# Designing a nanobody against a Mycobacteroides abscessus membrane protein

Target, a conserved membrane family protein from Mycobacteroides abscessus: MSPKGAPKLPSFAPKHVVYMVFGESAGTGTLTYLDVDSRPHRVDFTTLPWTHEEVTTRTSMLANLMAQSTGDELGCRIIVNGEVRDEQVQSREQGSVACKVKSA

Starting nanobody, numbered sequentially: QVQLQESGGGLVQPGGSLRLSCIASGRTDGLLMLGWFRQVPGKERTFVSGILVSFDTTYYVNSVKGRFTISRDRAKNTVYLQMNSLKPEDTAVYYCAAQQRGQDFSYWGQGTQVTVSS

Computed backbone of the complex, before any changes:
């Protein structure tokens, strides 16, 4: 990754925000993510990992991902231009996780 | 629209190494992720490792971290799984898989058998 403090890329360069929900024993569940327009989307899952990409030319977006499952291992991750910016793991049965990047 | 073909499976002793290869062909320009799953008879396929196409960010399940390495050669449209320090528990059919943007993993190879036995 570039050194901290580097100038931002031009605004027309695409920004890739990837949402991931993972877990080896999470079972089934539901997740909610925000798209580039801050609209929530709900997804039911029966298998993991679940991976979804939002692409924008804006300078930033609010990235938010929440998930809950029937099992006892659940994680979430937000990746911005290849760099993991938030990751949370929960081991409680029927647990939930939340990942957020305020200015992705 | 995407065809996947694996190779490199075989029989190896515990502690040994194998390198799996998967050639992707067809309409590959919309892919989000390439990866490997494995399946033991009587159980569901389970995720092993994946690589995001745009930035080559890699992911592994905990049981293979430090032992397996996923990589790819963009010029050859090939994804690799280097498997080191193999254990009997790694015995499975390994499947290459592809996920298009906006979909679940929906393209699969035929599978290649990996057997770790003394």
């Amino acid at each position: 990754m570039s050194p901290k403090g580097a100038p931002k890329l031009p605004s027309f360069a695409p920004k890739h925000v990837v949402y991931m929900v993972f877990g080896e024993s999470a079972g089934t569940g539901t997740l909610t993510y925000l798209d580039v327009d801050s609209r929530p989307h709900r997804v039911d899952f029966t298998t993991l990992p679940w991976t979804h990409e939002e692409v924008t030319t804006r300078t930033s977006m609010l990235a938010n991902l929440m998930a809950q499952s029937t099992g006892d291992e659940l994680g979430c991750r937000i990746i911005v231009n290849g760099e993991v910016r938030d990751e949370q793991v929960q081991s409680r049965e029927q647990g939930s996780v939340a990942c957020k990047v305020k200015s992705a | 629209q995407v065809q996947l073909q694996e190779s490199g499976g075989g029989l190896v002793q515990p502690g040994g190494s194998l390198r799996l290869s998967c050639i992707a062909s067809g309409r590959t320009d919309g892919l989000l992720m390439l990866g490997w799953f494995r399946q033991v008879p009587g159980k569901e396929r389970t995720f092993v490792s994946g690589i995001l196409v745009s930035f080559d960010t890699t992911y592994y399940v905990n049981s293979v971290k430090g032992r397996f390495t996923i990589s790819r050669d963009r010029a050859k449209n090939t994804v690799y799984l280097q498997m080191n320090s193999l254990k009997p528990e790694d015995t499975a059919v390994y499947y290459c898989a592809a996920q298009q943007r906006g979909q679940d993993f929906s393209y699969w190879g035929q599978g290649t058998q990996v057997t770790v036995s003394s």

Every structure and outcome here is computed, and none is measured.

## The CDR2 face and neighboring loops

Step 1. Would you keep the p.Leu52Lys/p.Phe55Glu variant or drop it?

Prediction: Drop it; binding suffers greatly, and the starting design remains the reference. In the binder's CDR2, Leu52 rests on target Val18, and Phe55 on target His16, Asn81 and Gly82. The variant has no reliable pose, perhaps because burying charges there is costly.

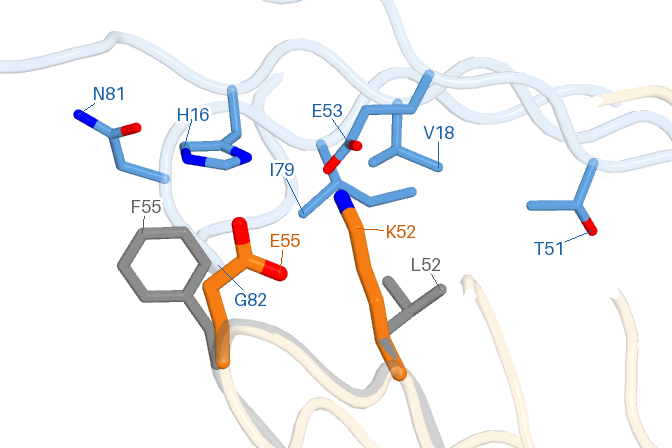
Changes p.Leu52Lys/p.Phe55Glu overlaid on the earlier pose near target Val18 and His16, with old side chains gray, new ones orange and target residues blue. Each close-up shows one of several predicted models, with close polar atoms joined by dashes; the text follows the consensus of the predictions, so the two can differ.

Step 2. Is p.Ser54Phe/p.Phe55Leu/p.Tyr59Glu tolerated without loss of affinity?

Prediction: No, affinity is lost. In CDR2, Phe54 gains packing on target His16, but Leu55 keeps only target Asn81. Glu59 forms a salt bridge with target Arg77 while losing tyrosine's contact with target Ile79. The charge pair may not repay the lost aromatic packing.

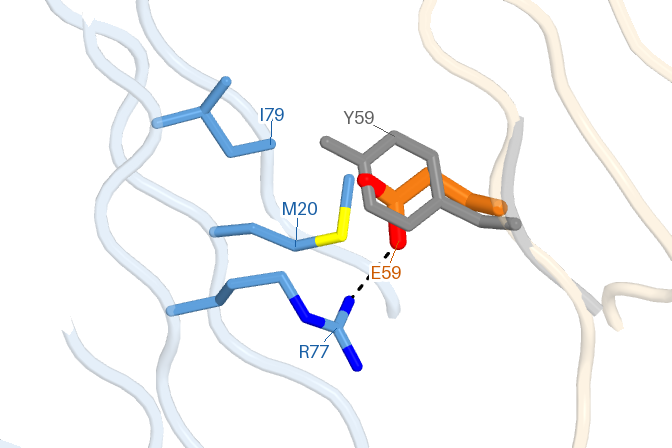
Change p.Tyr59Glu beside target Met20, Arg77 and Ile79.

Step 3. Is p.Thr57Ser/p.Tyr59Ala/p.Arg101His likely to harm binding?

Prediction: Yes, severely, with no dependable pose. The reference's Thr57 hydrogen-bonds to the backbone of target Gly82, Tyr59 covers target Met20, Arg77 and Ile79, and CDR3's Arg101 pairs with target Glu53. Removing the tyrosine ring is one plausible cause.

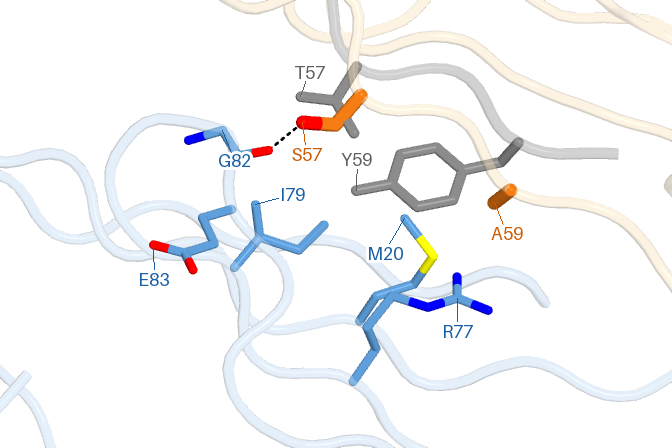
Changes p.Thr57Ser/p.Tyr59Ala near target Met20, Ile79 and Gly82.

Step 4. Would p.Leu32Lys/p.Arg101Tyr make the binder better?

Prediction: Probably not; it looks worse. CDR1's Leu32 lies against target Thr51, His52 and Glu53, whereas Lys32 finds no lasting contact. Tyr101 takes over that patch but cannot form arginine's salt bridge, and binder Gln99 loses its hydrogen bond to the backbone of target Thr51.

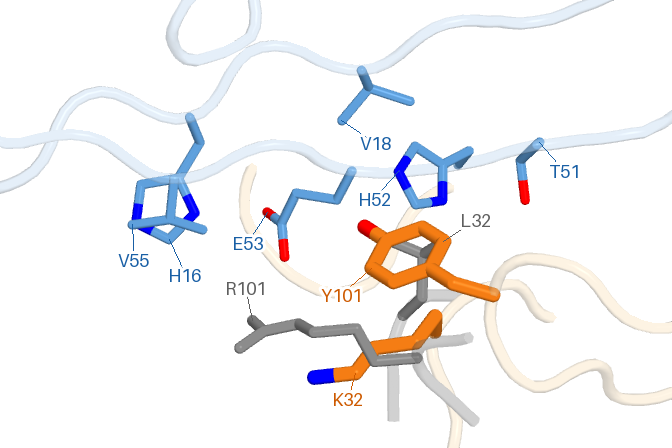
Changes p.Leu32Lys/p.Arg101Tyr beside target Thr51, His52 and Glu53.

Step 5. Is my colleague right that p.Leu52Thr/p.Arg101Ala binds more poorly than the reference?

Prediction: Yes, far more poorly, and its placement is uncertain. Threonine offers less hydrophobic surface than leucine to target Val18, and alanine cannot pair with target Glu53. Either loss could matter.

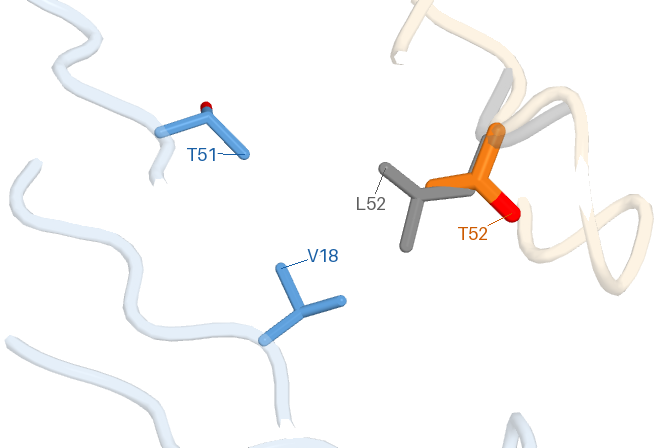
Change p.Leu52Thr overlaid on the earlier pose near target Val18 and Thr51.

Step 6. Would p.Leu32Tyr/p.Leu52Tyr/p.Thr57Ser bind better or worse than the reference?

Prediction: Much worse, without a convincing pose. The tyrosines may be too bulky where the leucines meet target Val18 and Thr51 through Glu53, though shortening binder Thr57 could also contribute.

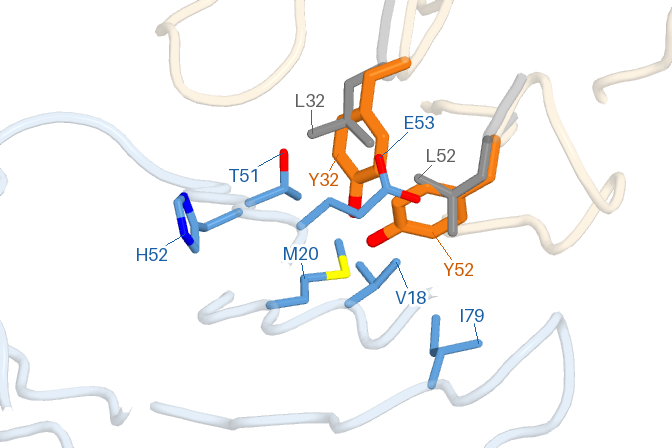
Changes p.Leu32Tyr/p.Leu52Tyr near target Val18, Thr51 and His52.

Step 7. Would you keep or drop p.Leu52Ile/p.Gln103Gly?

Prediction: Keep it; binding improves, and this becomes the reference. Ile52 retains target Val18 and adds target Thr51, while binder Ser54 gains a hydrogen bond to target Glu53. Neither residue at CDR3 position 103 holds a steady contact. Isoleucine's branching may fit better, or glycine may relax the loop.

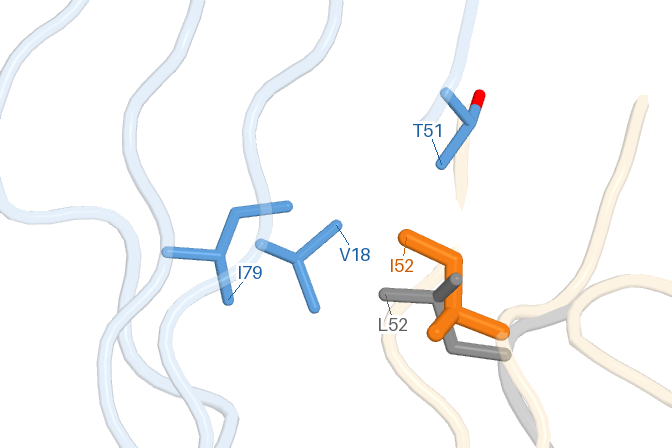
Change p.Leu52Ile beside target Val18, Thr51 and Ile79.

Step 8. Is p.Thr57Tyr/p.Gln99Arg tolerated without loss of affinity?

Prediction: No, affinity falls. Tyr57 spreads over target Met20, Ile79 and Val84 but gives up the hydrogen bond to target Gly82. In CDR3, Arg99 only grazes the strand whose backbone glutamine bonded, at target Thr51. The extra packing apparently cannot offset the lost bonds.

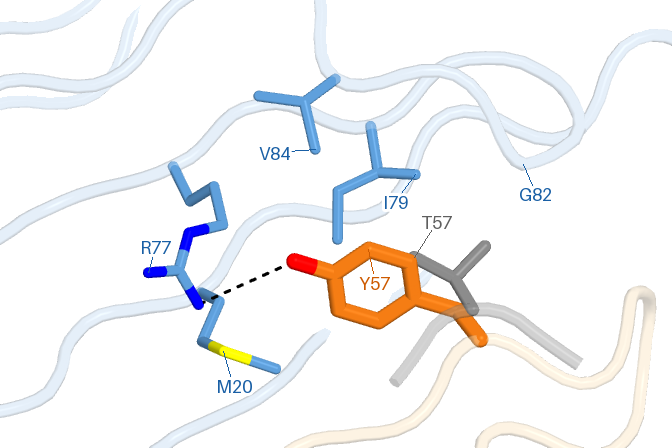
Change p.Thr57Tyr beside target Met20, Ile79 and Val84.

Step 9. Is p.Leu32Tyr/p.Ser54His/p.Gln99Asn likely to harm binding?

Prediction: Yes, badly, and no trustworthy pose emerges. Rings may crowd the places where Leu32 and Ser54 meet target Glu53, and asparagine may be too short to reach the backbone of target Thr51.

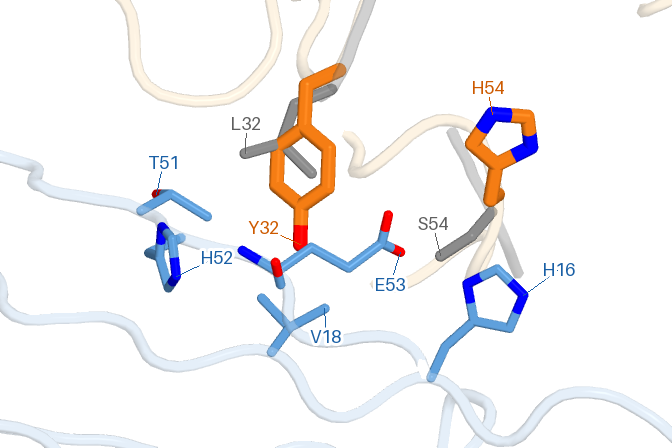
Changes p.Leu32Tyr/p.Ser54His overlaid on the earlier pose near target His16 and Glu53.

## Around the target's Thr51 strand and Ile79 patch

Step 10. Would p.Phe55Gly/p.Arg101Ser make the binder better?

Prediction: Probably, yes; it becomes the reference. Gly55 abandons phenylalanine's packing and just brushes target Gly82. Ser101 trades the salt bridge for hydrogen bonds to target His52 and the backbone of target Glu53, while binder Gln99 shifts to bond with target Pro49 and Thr51. Smaller residues may let the loops settle closer.

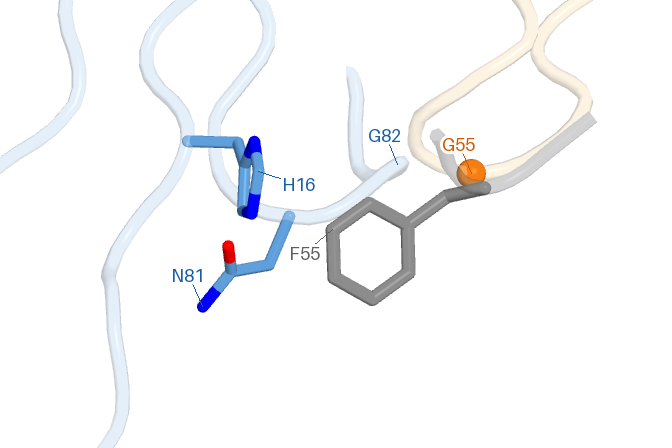
Change p.Phe55Gly near target His16, Asn81 and Gly82.

Step 11. Is my colleague right that p.Leu32Ile/p.Tyr59His binds more poorly than the reference?

Prediction: No, binding is comparable, and the reference stands. Ile32 keeps leucine's contacts except target His52. His59 preserves the packing that tyrosine now makes on target Met20 and Phe22, and adds a hydrogen bond to target Arg77. A smaller ring seems adequate here.

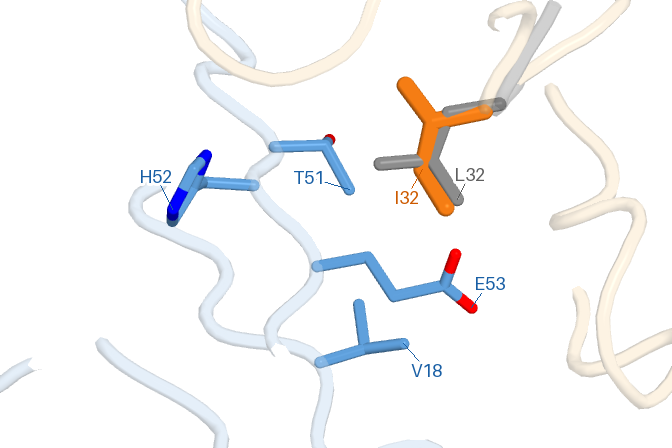
Change p.Leu32Ile beside target Val18, Thr51, His52 and Glu53.

Step 12. Would p.Ile52Leu/p.Ser101Arg/p.Gly103Gln bind better or worse than the reference?

Prediction: Far worse. These reversions leave only Gly55 from the retained changes. Leu52 still meets target Val18, and Arg101 recovers its salt bridge with target Glu53, but the hydrogen bonds of binder Ser101 and Ser54 vanish. Gln103 stays unengaged. Gly55 alone evidently cannot sustain the gains.

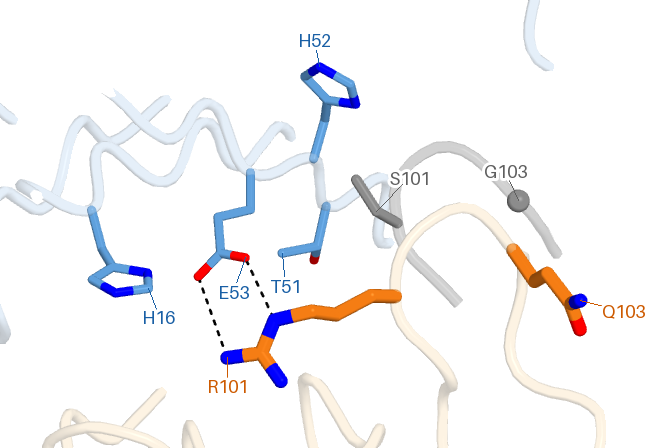
Changes p.Ser101Arg/p.Gly103Gln near target Thr51, His52 and Glu53.

Step 13. Would you keep or drop p.Leu32Ser/p.Thr57Tyr?

Prediction: Either way; binding hardly shifts, so the reference stays. Ser32 exchanges leucine's broad packing for hydrogen bonds to target Thr51. Tyr57 loses the bond to target Gly82 but gains one to target Arg77 and covers target Ile79 and Val84. Its tolerance here suggests that Arg99 was the liability in step 8, although the backgrounds differ.

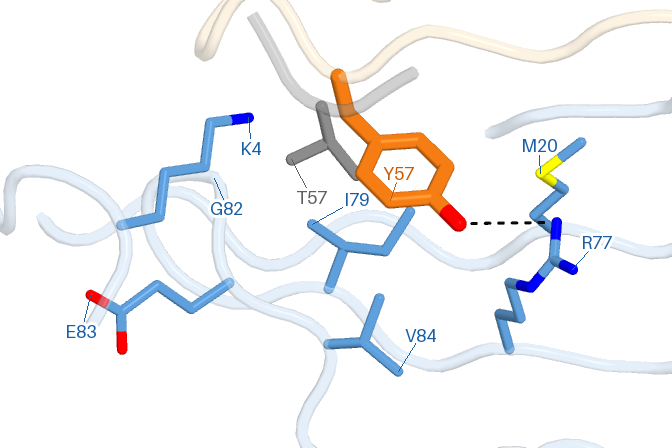
Change p.Thr57Tyr beside target Arg77, Ile79 and Val84.

Step 14. Is p.Gln99Tyr/p.Ser101His tolerated without loss of affinity?

Prediction: No, affinity drops sharply, and the pose is unresolved. Gln99 hydrogen-bonds to target Pro49 and Thr51, and Ser101 to target His52 and Glu53. Rigid rings probably cannot reproduce that close polar fit.

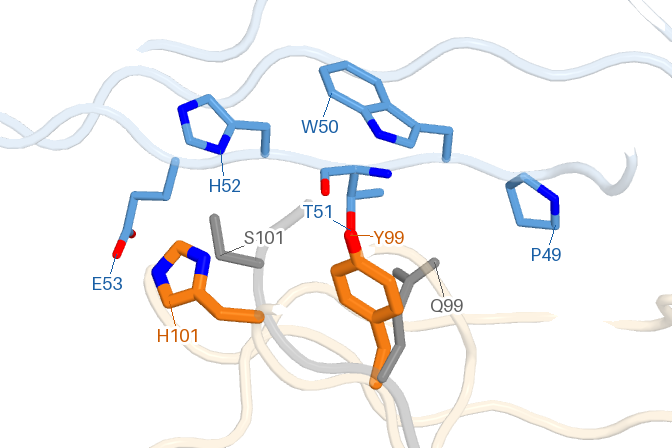
Changes p.Gln99Tyr/p.Ser101His overlaid on the earlier pose along target Pro49 through Glu53.

Step 15. Is p.Leu32Gly/p.Thr57Met/p.Phe105Trp likely to harm binding?

Prediction: No, it is likely beneficial and becomes the reference. Gly32 sheds nearly all of leucine's contacts. Met57 trades the bond to target Gly82 for packing that extends from target Ile79 to Val84. In CDR3, Trp105 keeps phenylalanine's contact with target Pro49, adds target Thr47, and hydrogen-bonds to the proline's backbone, which phenylalanine's side chain cannot do. No change can be credited alone.

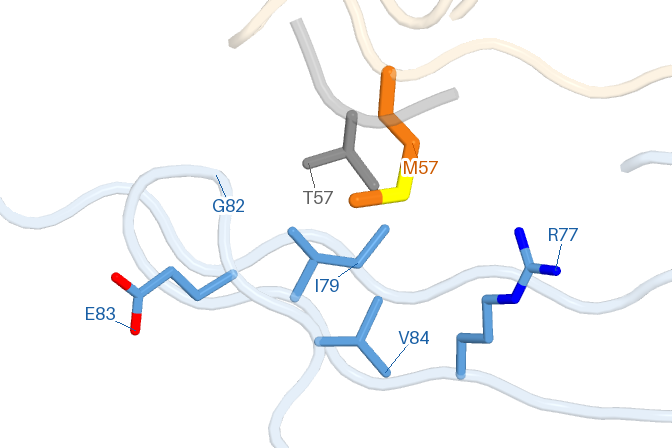
Change p.Thr57Met beside target Ile79, Gly82 and Val84.

## CDR3 and the surface around target Trp50

Step 16. Would p.Ser54Met/p.Tyr59Ile/p.Gln99Trp make the binder better?

Prediction: Probably not; it looks far worse and lacks a credible pose. Methionine cannot replace Ser54's hydrogen bonds to target His16 and Glu53, and isoleucine removes the ring from target Met20 and Phe22. Tryptophan may overfill Gln99's place against target Trp50 and Thr51.

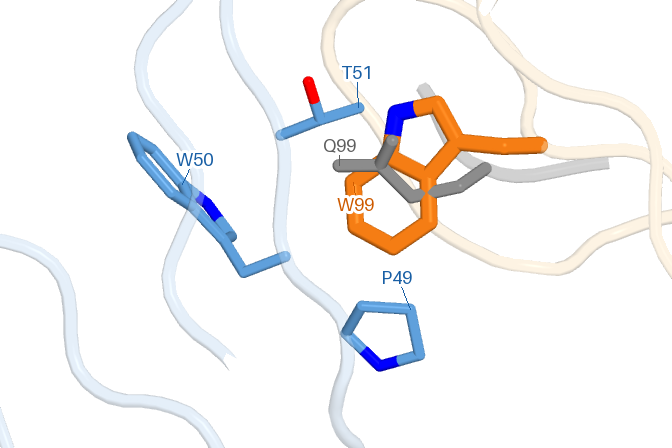
Change p.Gln99Trp near target Pro49, Trp50 and Thr51.

Step 17. Is my colleague right that p.Gly102Glu/p.Gly103Ala binds more poorly than the reference?

Prediction: Yes, your colleague is right. Gly102's backbone bonds to target Trp50, Thr51 and His52. Glu102 loses the His52 bond, despite adding packing and a hydrogen bond to target Tyr33. Ala103, like glycine, makes only glancing contact, and binder Gln99 slips off target Trp50. The loop may need glycine's flexibility.

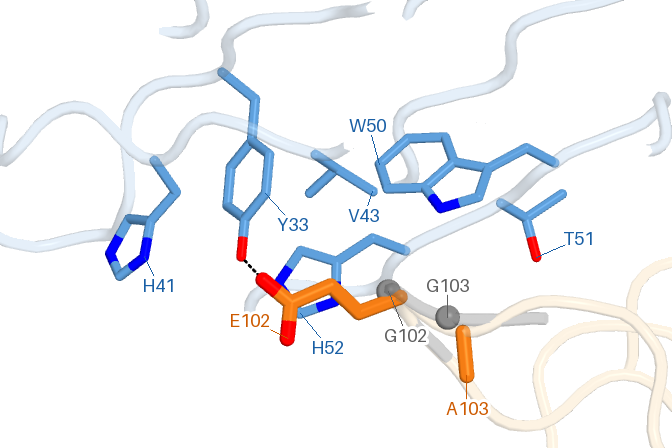
Changes p.Gly102Glu/p.Gly103Ala near target Tyr33, Trp50 and His52.

## What the target asks of a binder

The best design, predicted to bind far better than the start, carries p.Leu32Gly/p.Leu52Ile/p.Phe55Gly/p.Thr57Met/p.Arg101Ser/p.Gly103Gln's reverse, p.Gln103Gly, and p.Phe105Trp, from steps 7, 10 and 15.

Its sequence: QVQLQESGGGLVQPGGSLRLSCIASGRTDGLGMLGWFRQVPGKERTFVSGIIVSGDMTYYVNSVKGRFTISRDRAKNTVYLQMNSLKPEDTAVYYCAAQQSGGDWSYWGQGTQVTVSS

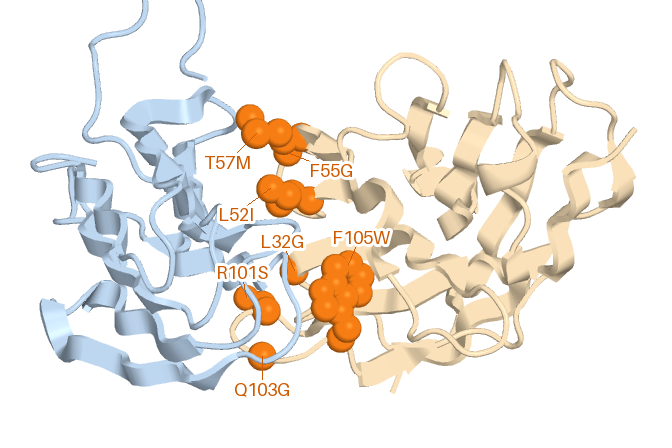
The final complex, with the target pale blue, the binder pale orange and changed side chains as orange spheres.

The predictions favor a CDR3 that hydrogen-bonds closely along target Pro49 through Glu53, using Gln99, a small polar Ser101, the backbone of Gly102 beside a flexible Gly103, and a large aromatic Trp105. In CDR2 they favor aliphatic Ile52 on target Val18, Ser54 bonding to target His16 and Glu53, hydrophobic Met57 on target Ile79 and Val84, and a ring at 59 over target Met20 and Phe22. Binder positions 32 and 55 can be glycine in this setting. Framework residues Phe37, Phe47, Val61 and Asn62, never varied, support the interface at target Thr47, Pro49 and Glu24.

Since changes always come in groups, the warnings are inferences. The predictions argue against replacing binder Gln99, putting charged, polar or aromatic residues at 52, removing the ring at 59, enlarging 54, 101 or the CDR3 glycines, and trading a close fit for a salt bridge.